Designing a nanobody against a DUF1883 domain-containing protein

The target is a DUF1883 domain-containing protein from Gammaproteobacteria.

Target sequence: MKFTHYDLGILIKNQVVEVSLSGNAANVYLMESRHFQEYKKARKRFGIGGLMMHTPVRLIVPHSGHWLVTLDFGGFIGKVDSNVKVYPANTSIEL

Starting nanobody, numbered sequentially like the target: DVQLQASGGGSVQAGGSLRLSCVASQNISDFAYMGWYRQVPGSQRERVALIAGDITDYAGSVEGRFTISRDNAKNSIYLQMNNLKPEDSAVYYCRAYDSRSYWGQGTQVTVSS

This is the structural model for those sequences.
């Protein structure tokens, strides 16, 4: 099953991950790197996210760690152009 | 259209407990996350607690005293507030997020010394 991912490296609690989408709606998840193998193998989406119909999507880093963003269409064919931006903790961007 | 109905506010003495409830008009499993926020007049709303699947997060000022939970069968989230302090006095709002924000009407919590 096709997917896109962004390895964001080490993030700290309360950083904000902003995902911009152009095209079809997509499953967008912020997940820790330790869950990425289960995502690749079994499409288990552990983390913060869901099917996102609107953009930008803003997700809060819930604790410090190694984080990724994943995007997929749940096995359906689709196309999306994406961009990811990370804001520092305690930015004026309110979630 | 998504509607959220918050309830359970009231007045208690310091050290007391309250349990807030928020009922959604649709399956809460459809949201990326839900949470509780509070606001004192003249200040910005602050996030108190967030729940996303098995992940929970709390503001430092309430950690260890407040517990967020959900019941998918009742389309509800809850905030159990223990050891309440006067500084917890605020209007409490529930929120749901699916790339758009939906807010409930507030419920007043007043904690007296």
């Amino acid at each position: 099953m096709k997917f896109t991912h962004y390895d964001l490296g080490i993030l700290i609690k309360n950083q904000v991950v902003e995902v911009s989408l152009s095209g079809n709606a997509a499953n967008v998840y912020l997940m820790e790197s330790r869950h990425f193998q289960e995502y690749k193998k079994a499409r288990k989406r552990f983390g913060i996210g869901g099917l996102m119909m609107h953009t930008p999507v803003r997700l809060i880093v819930p604790h410090s760690g190694h984080w990724l963003v994943t995007l997929d269409f749940g096995g359906f064919i689709g196309k999306v152009d994406s961009n990811v931006k990370v804001y520092p903790a305690n930015t004026s961007i309110e979630l | 259209d998504v509607q959220l109905q918050a309830s359970g506010g009231g007045s208690v003495q310091a050290g007391g407990s309250l349990r807030l409830s928020c009922v959604a008009s649709q399956n809460i499993s459809d949201f990326a996350y839900m949470g509780w926020y509070r606001q004192v007049p003249g200040s910005q709303r602050e996030r108190v607690a967030l729940i996303a699947g098995d992940i929970t997060d709390y503001a430092g000022s309430v950690e260890g005293r407040f517990t967020i939970s959900r019941d998918n069968a009742k389309n509800s989230i809850y905030l159990q507030m223990n050891n309440l302090k006067p500084e917890d006095s605020a209007v409490y709002y529930c929120r749901a997020y699916d790339s758009r924000s939906y807010w409930g009407q507030g419920t007043q919590v007043t904690v007296s010394s």

Every structure and change in binding described here is computed, not measured.

Round 1. Two binder mutations come together: I to L at position 55 in CDR2, and Y to F at position 97 in CDR3. The starting design has no reliable pose, so neither old residue has known contacts. Set against the running best, the variant is predicted to be the inferior binder. It has no reliable pose either, and the two effects cannot be separated.

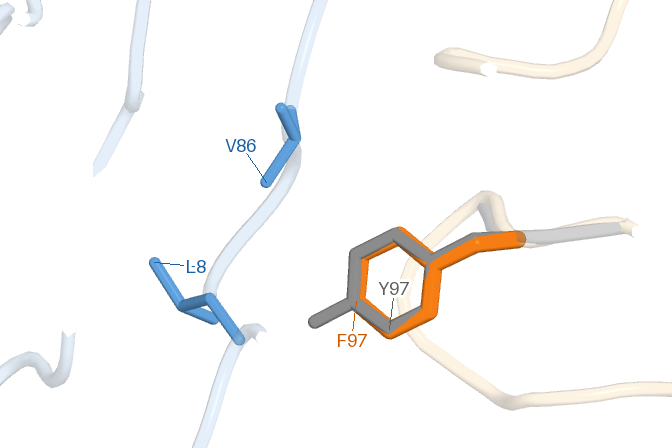
Y to F at position 97 near target L8 and V86, with the old binder overlaid on the new pose, the old side chain gray, the new one orange and target residues blue. Each close-up shows one of several predicted models, with close polar atoms joined by dashes; only those that persist from model to model count as bonds in the text.

Round 2. The mutation is D to A at position 98, a CDR3 residue with no established partners. Predicted binding is weaker than that of the running best. A negative charge is gone, but the pose remains too uncertain to say why that matters.

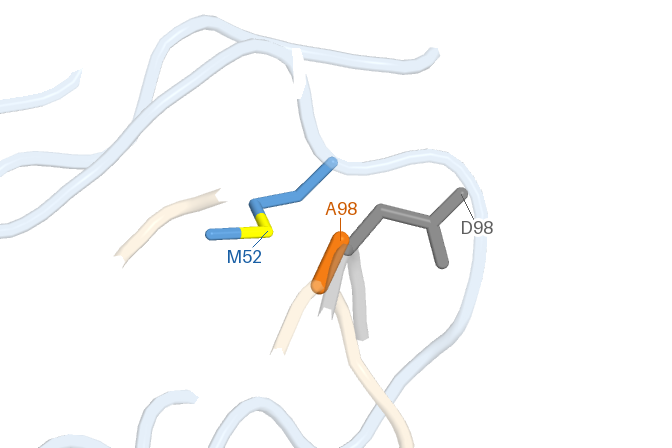
D to A at position 98, with target M52.

Round 3. Next is I to D at position 55, where the isoleucine's contacts are still unknown. With this mutation, the binder's hold is expected to loosen. Again no dependable pose explains the result, and the starting design remains the running best.

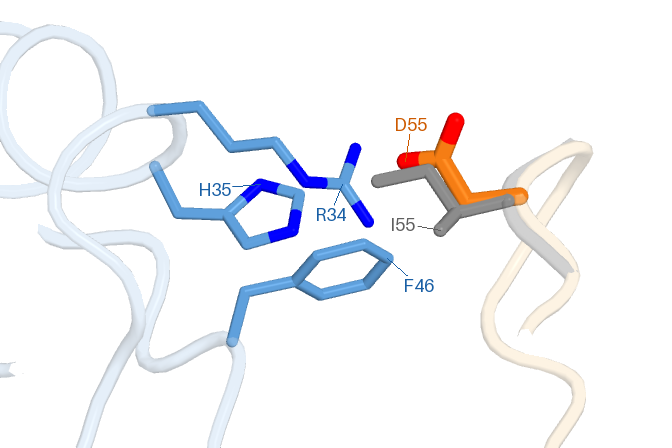
I to D at position 55 near target R34, H35 and F46, with the old binder overlaid on the new pose.

Round 4. Two CDR2 residues without assigned contacts change: D to E at position 54 and I to Y at position 55. The pair is predicted to bind far better and becomes the running best. A defined pose emerges, in which binder Y55 hydrogen-bonds to target E32 and lies against G47, I48, P62, H63 and W67. Binder E54 finds no consistent partner. The tyrosine's ring and hydroxyl seem suited to this mixed polar and hydrophobic patch, though this round cannot divide the credit.

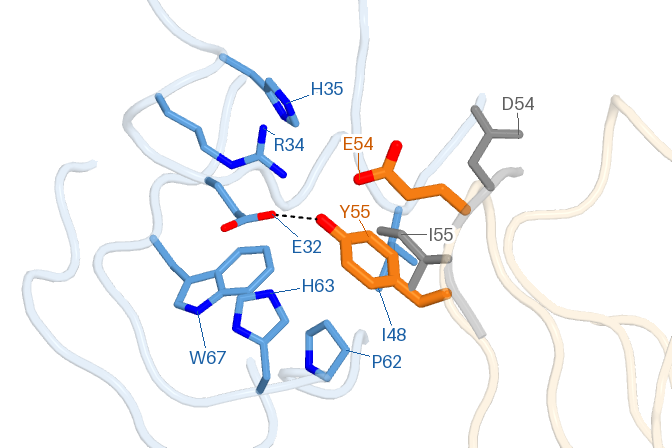
D to E at position 54 and I to Y at position 55, with target residues including E32, I48, P62, H63 and W67.

Round 5. The mutation is A to S at position 32 in CDR1, where alanine rests on target G49. In silico, it should lower affinity. Serine keeps that contact and adds a hydrogen bond to the G49 backbone. Perhaps the bond does not repay the cost of stripping water from the hydroxyl.

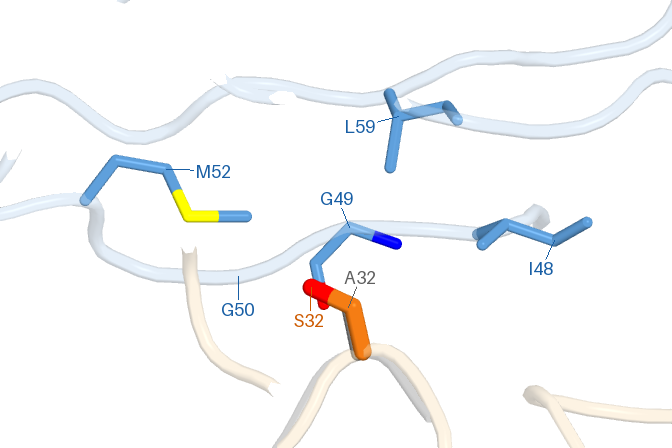
A to S at position 32, with target I48, G49 and G50.

Round 6. Y to D at position 55 replaces the tyrosine that bonds to target E32 and packs from G47 to W67. The variant should bind far less tightly than the running best. The defined pose disappears even though binder E54 remains. Aspartate probably covers too little of the patch, and its charge may repel target E32.

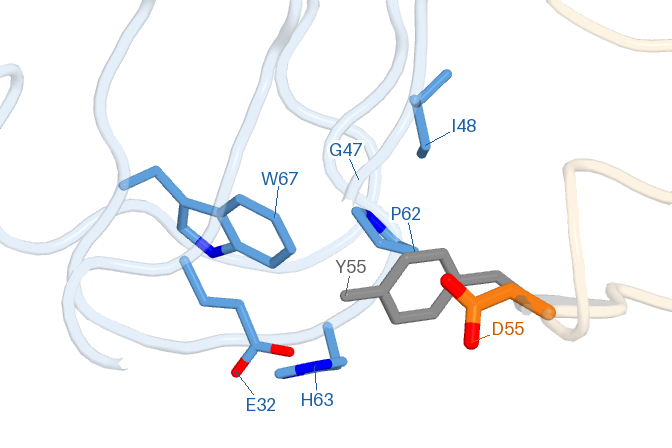
Y to D at position 55 near target E32, P62 and W67, with the variant overlaid on the earlier pose.

Round 7. The mutation is Y to S at position 33 in CDR1. This tyrosine contacts target I48, L59 and L95 and hydrogen-bonds to the I60 backbone. Modelled binding proves far inferior to the running best, and no trustworthy pose survives. Serine retains a hydroxyl, but presumably lacks the reach and bulk to engage these hydrophobic residues.

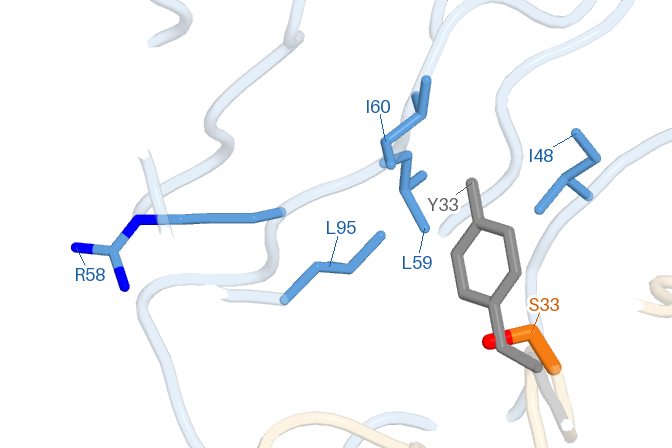
Y to S at position 33 near target I48, L59, I60 and L95, with the variant overlaid on the earlier pose.

Round 8. D to V at position 57 in CDR2 replaces an aspartate that forms a salt bridge with target K13. Predicted binding is stronger, and the mutation is carried forward. Valine settles against target P62. Binder Y33 leaves target I48 and shifts its backbone bond from I60 to R58, Y55 adds packing against target E32, and Y37 gains contact with target L95 as Y97 loses it. Nonpolar contact with the proline may be worth more than the salt bridge.

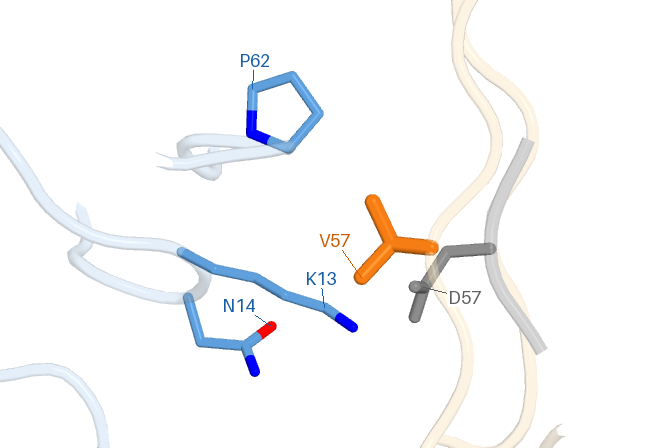
D to V at position 57, with target K13, N14 and P62.

Round 9. Y to F at position 97 now comes alone, at a tyrosine that hydrogen-bonds to the backbone of target R58. The binder's hold is expected to loosen. Phenylalanine touches target V57 but loses the bond. Binder Y37 and R95 lose their bonds to the target L95 backbone, while new polar contacts form with target E94 and H54. The missing hydroxyl is the likely cause.

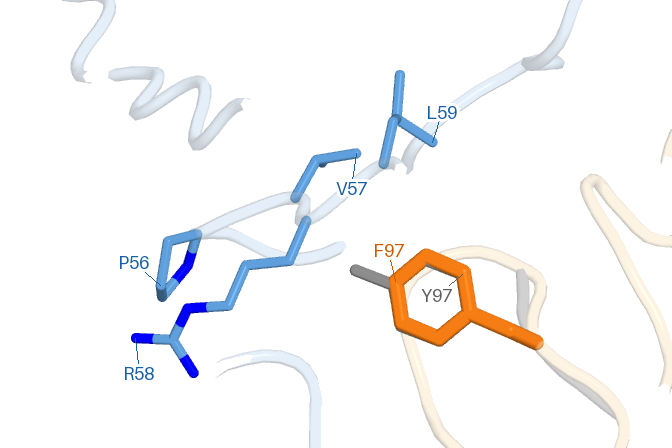
Y to F at position 97, with target P56, V57, R58 and L59.

Round 10. The mutation is Y to I at position 55, where tyrosine engages target E32, G47, I48, P62, H63 and W67. Versus the running best, it is predicted to bind far worse. Isoleucine keeps only G47, I48 and P62, and binder Y37 lets go of target L95. Since E54 is unchanged, this supports tyrosine as an important part of the round 4 gain.

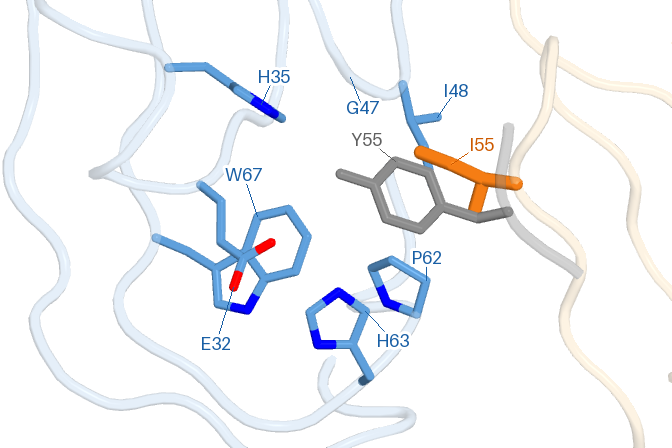
Y to I at position 55, with target residues including E32, I48, P62, H63 and W67.

Round 11. Y to K at position 97 replaces the tyrosine bonded to the target R58 backbone. In silico, affinity should fall sharply. Lysine only grazes target L95, and binder Y37 and R95 lose packing there, although binder R47 and V57 gain contacts. A flexible, charged chain seems a poor substitute for a rigid ring that holds a hydroxyl in place.

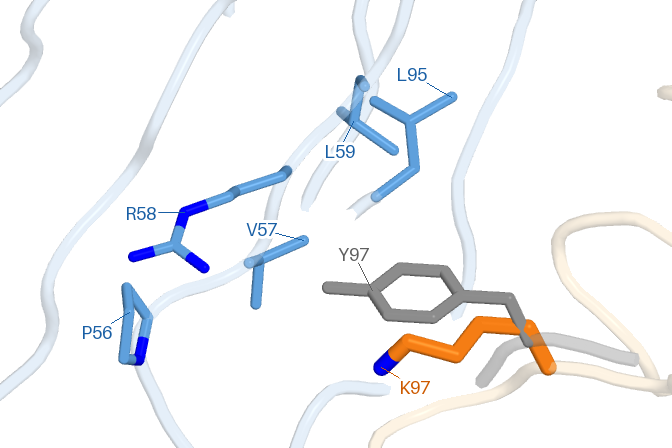
Y to K at position 97, with target V57, R58 and L95.

Round 12. Y to T at position 97 changes that same partner of target R58. The variant should bind much less tightly than the running best. Threonine just brushes target L95, and binder Y37 again loses its contacts there. Its hydroxyl probably sits too close to the binder's own backbone to reach R58.

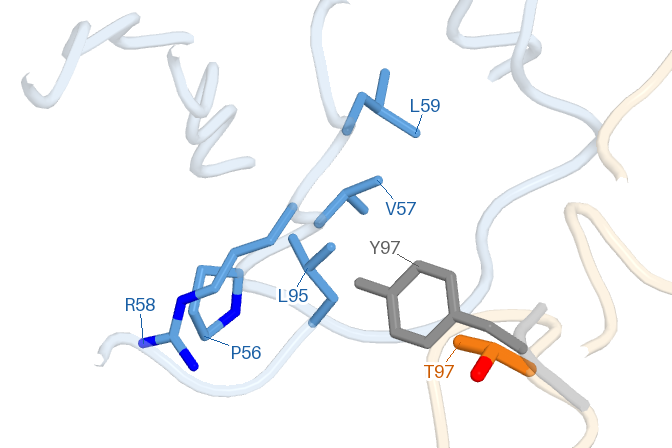
Y to T at position 97, with target V57, R58 and L95.

Round 13. The mutation is G to F at position 53 in CDR2, where glycine makes only a glancing contact with target G47. The variant's computed binding is superior, making it the running best. The new ring lies against target F46 and G47, while binder Y55 gives up G47. Covering an aromatic surface that glycine could not reach plausibly explains the gain.

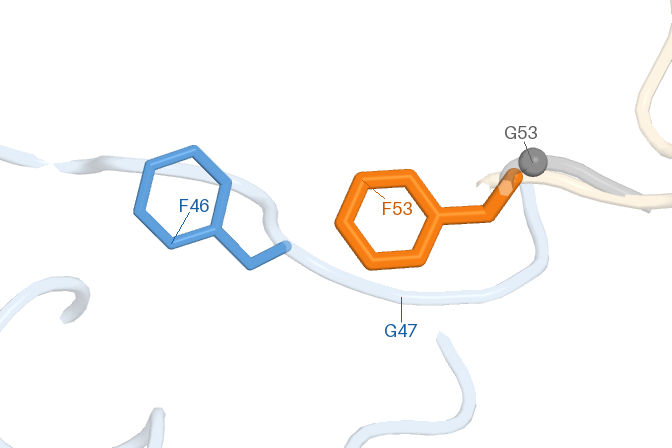
G to F at position 53, with target F46 and G47.

Round 14. Next is R to F at position 95 in CDR3. The arginine contacts the target's last residue, L95, and hydrogen-bonds to its backbone. Predicted binding is stronger than that of the running best, so the mutation stays. Phenylalanine keeps the packing without the bond. Binder Y33 now packs against target I48 and L59 and returns its backbone bond from R58 to I60. A nonpolar neighbor may suit the leucine better, and the reseating of Y33 may also help.

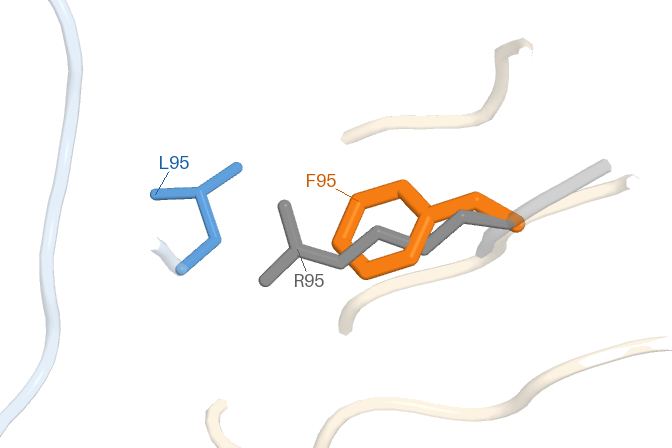
R to F at position 95, with target L95.

Round 15. The mutation is Y to L at position 97, where tyrosine now touches target L95 as well as bonding to R58. The hold is expected to loosen greatly. Leucine keeps only the L95 contact, and binder Y37 and R47 lose their polar links to target E94. Phenylalanine costs less in round 9, albeit in an earlier design, which suggests that both ring and hydroxyl matter.

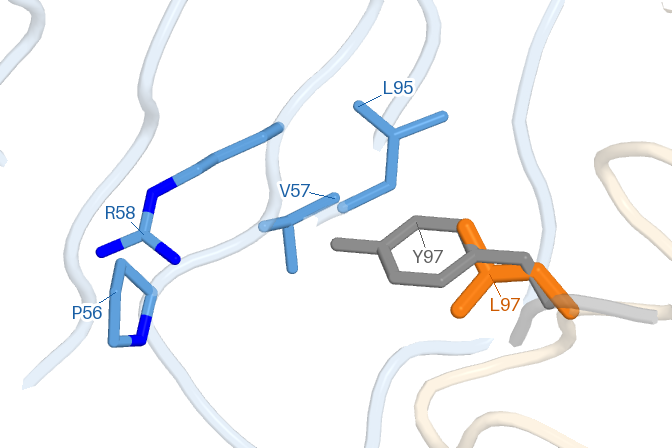
Y to L at position 97, with target V57, R58 and L95.

Round 16. S to T at position 99 in CDR3 alters a serine that touches target M52 and H54 and hydrogen-bonds to the H54 backbone. It is predicted to bind far worse than the running best. Threonine keeps the packing and adds target V57, but the bond is gone. Its extra methyl may force the hydroxyl out of alignment.

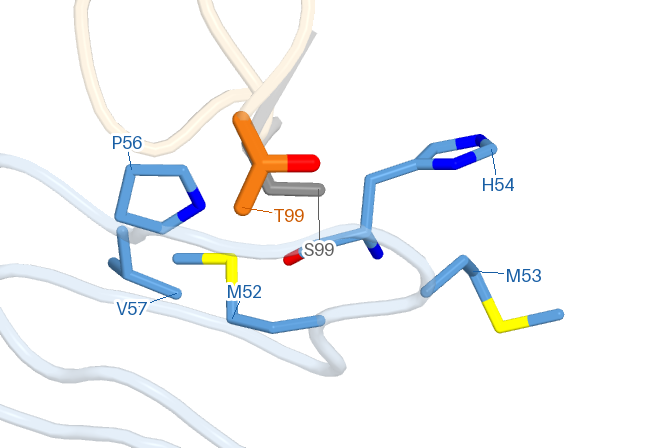
S to T at position 99, with target M52, H54 and V57.

Round 17. The mutation is L to N at position 50 in CDR2, where leucine lightly touches target I60 and L95. In silico, it should lower affinity. Asparagine makes no lasting contact. Binder F53 gains target I48, but the links to target E94 vanish, as does a salt bridge from binder E63 to target K13. The leucine may support the surrounding interface more than its light contacts suggest.

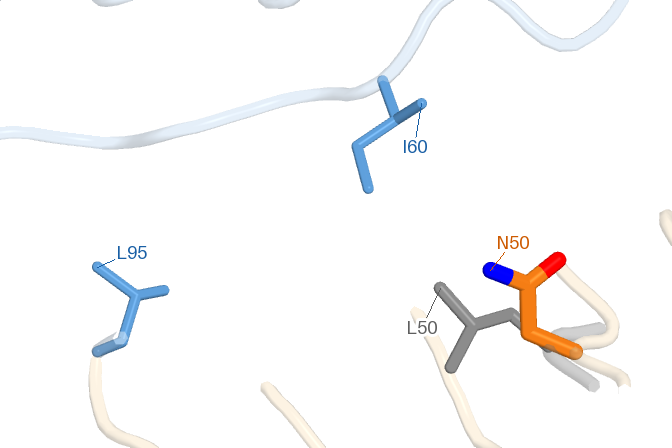
L to N at position 50, with target I60 and L95.

Round 18. Y to V at position 55 replaces the tyrosine spanning target E32, I48, P62, H63 and W67. The variant should bind far less tightly than the running best. Valine reaches only I48 and P62, and the binder's links to target E94 are lost. Like isoleucine, it appears too short to span the patch and has no group to bond with E32.

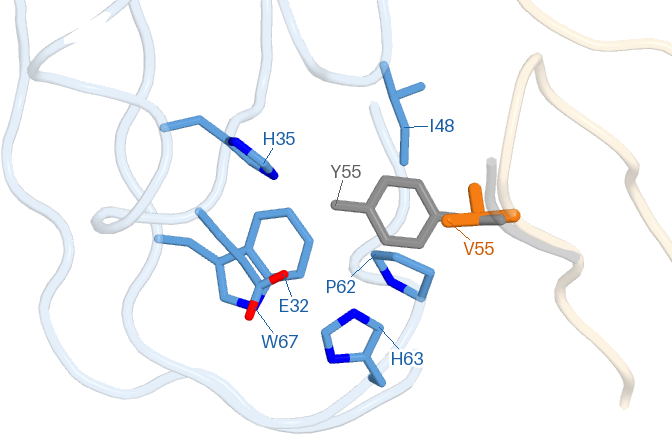
Y to V at position 55, with target residues including E32, I48, P62, H63 and W67.

The best design overall is the one from round 14, carrying F53, E54, Y55, V57 and F95. It has a well-defined modelled interface and is predicted to bind far better than the start.

Final sequence: DVQLQASGGGSVQAGGSLRLSCVASQNISDFAYMGWYRQVPGSQRERVALIAFEYTVYAGSVEGRFTISRDNAKNSIYLQMNNLKPEDSAVYYCFAYDSRSYWGQGTQVTVSS

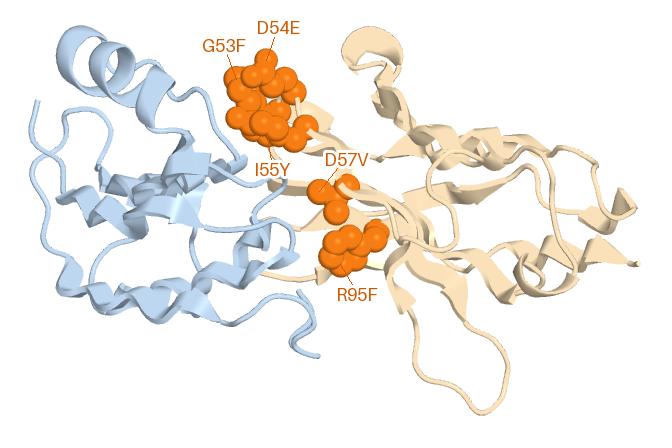
The final complex, with the target pale blue, the binder pale orange and side chains that differ from the start shown as orange spheres.

The predictions favor an interface carried by three binder tyrosines, each pairing a ring with a hydrogen bond. Y55 spans the target patch around E32, P62 and W67, Y33 covers I48, L59 and L95 while bonding to the I60 backbone, and Y97 reaches the R58 backbone. Around them, the models prefer nonpolar side chains: phenylalanine at 53 against target F46, valine at 57 against target P62, phenylalanine at 95 against target L95, and leucine at 50. Small residues are favored in two places, alanine at 32 against target G49 and serine at 99 bonded to the target H54 backbone. Binder Y37 and R47 also engage target E94, and binder E63 pairs with target K13, though these positions are untested.

The predictions argue against shrinking any of the three tyrosines, removing the hydroxyl at 97, branching the side chain at 99, or placing the polar residues tried at 32 and 50. On this target, an added hydrogen bond or salt bridge does not by itself raise predicted affinity.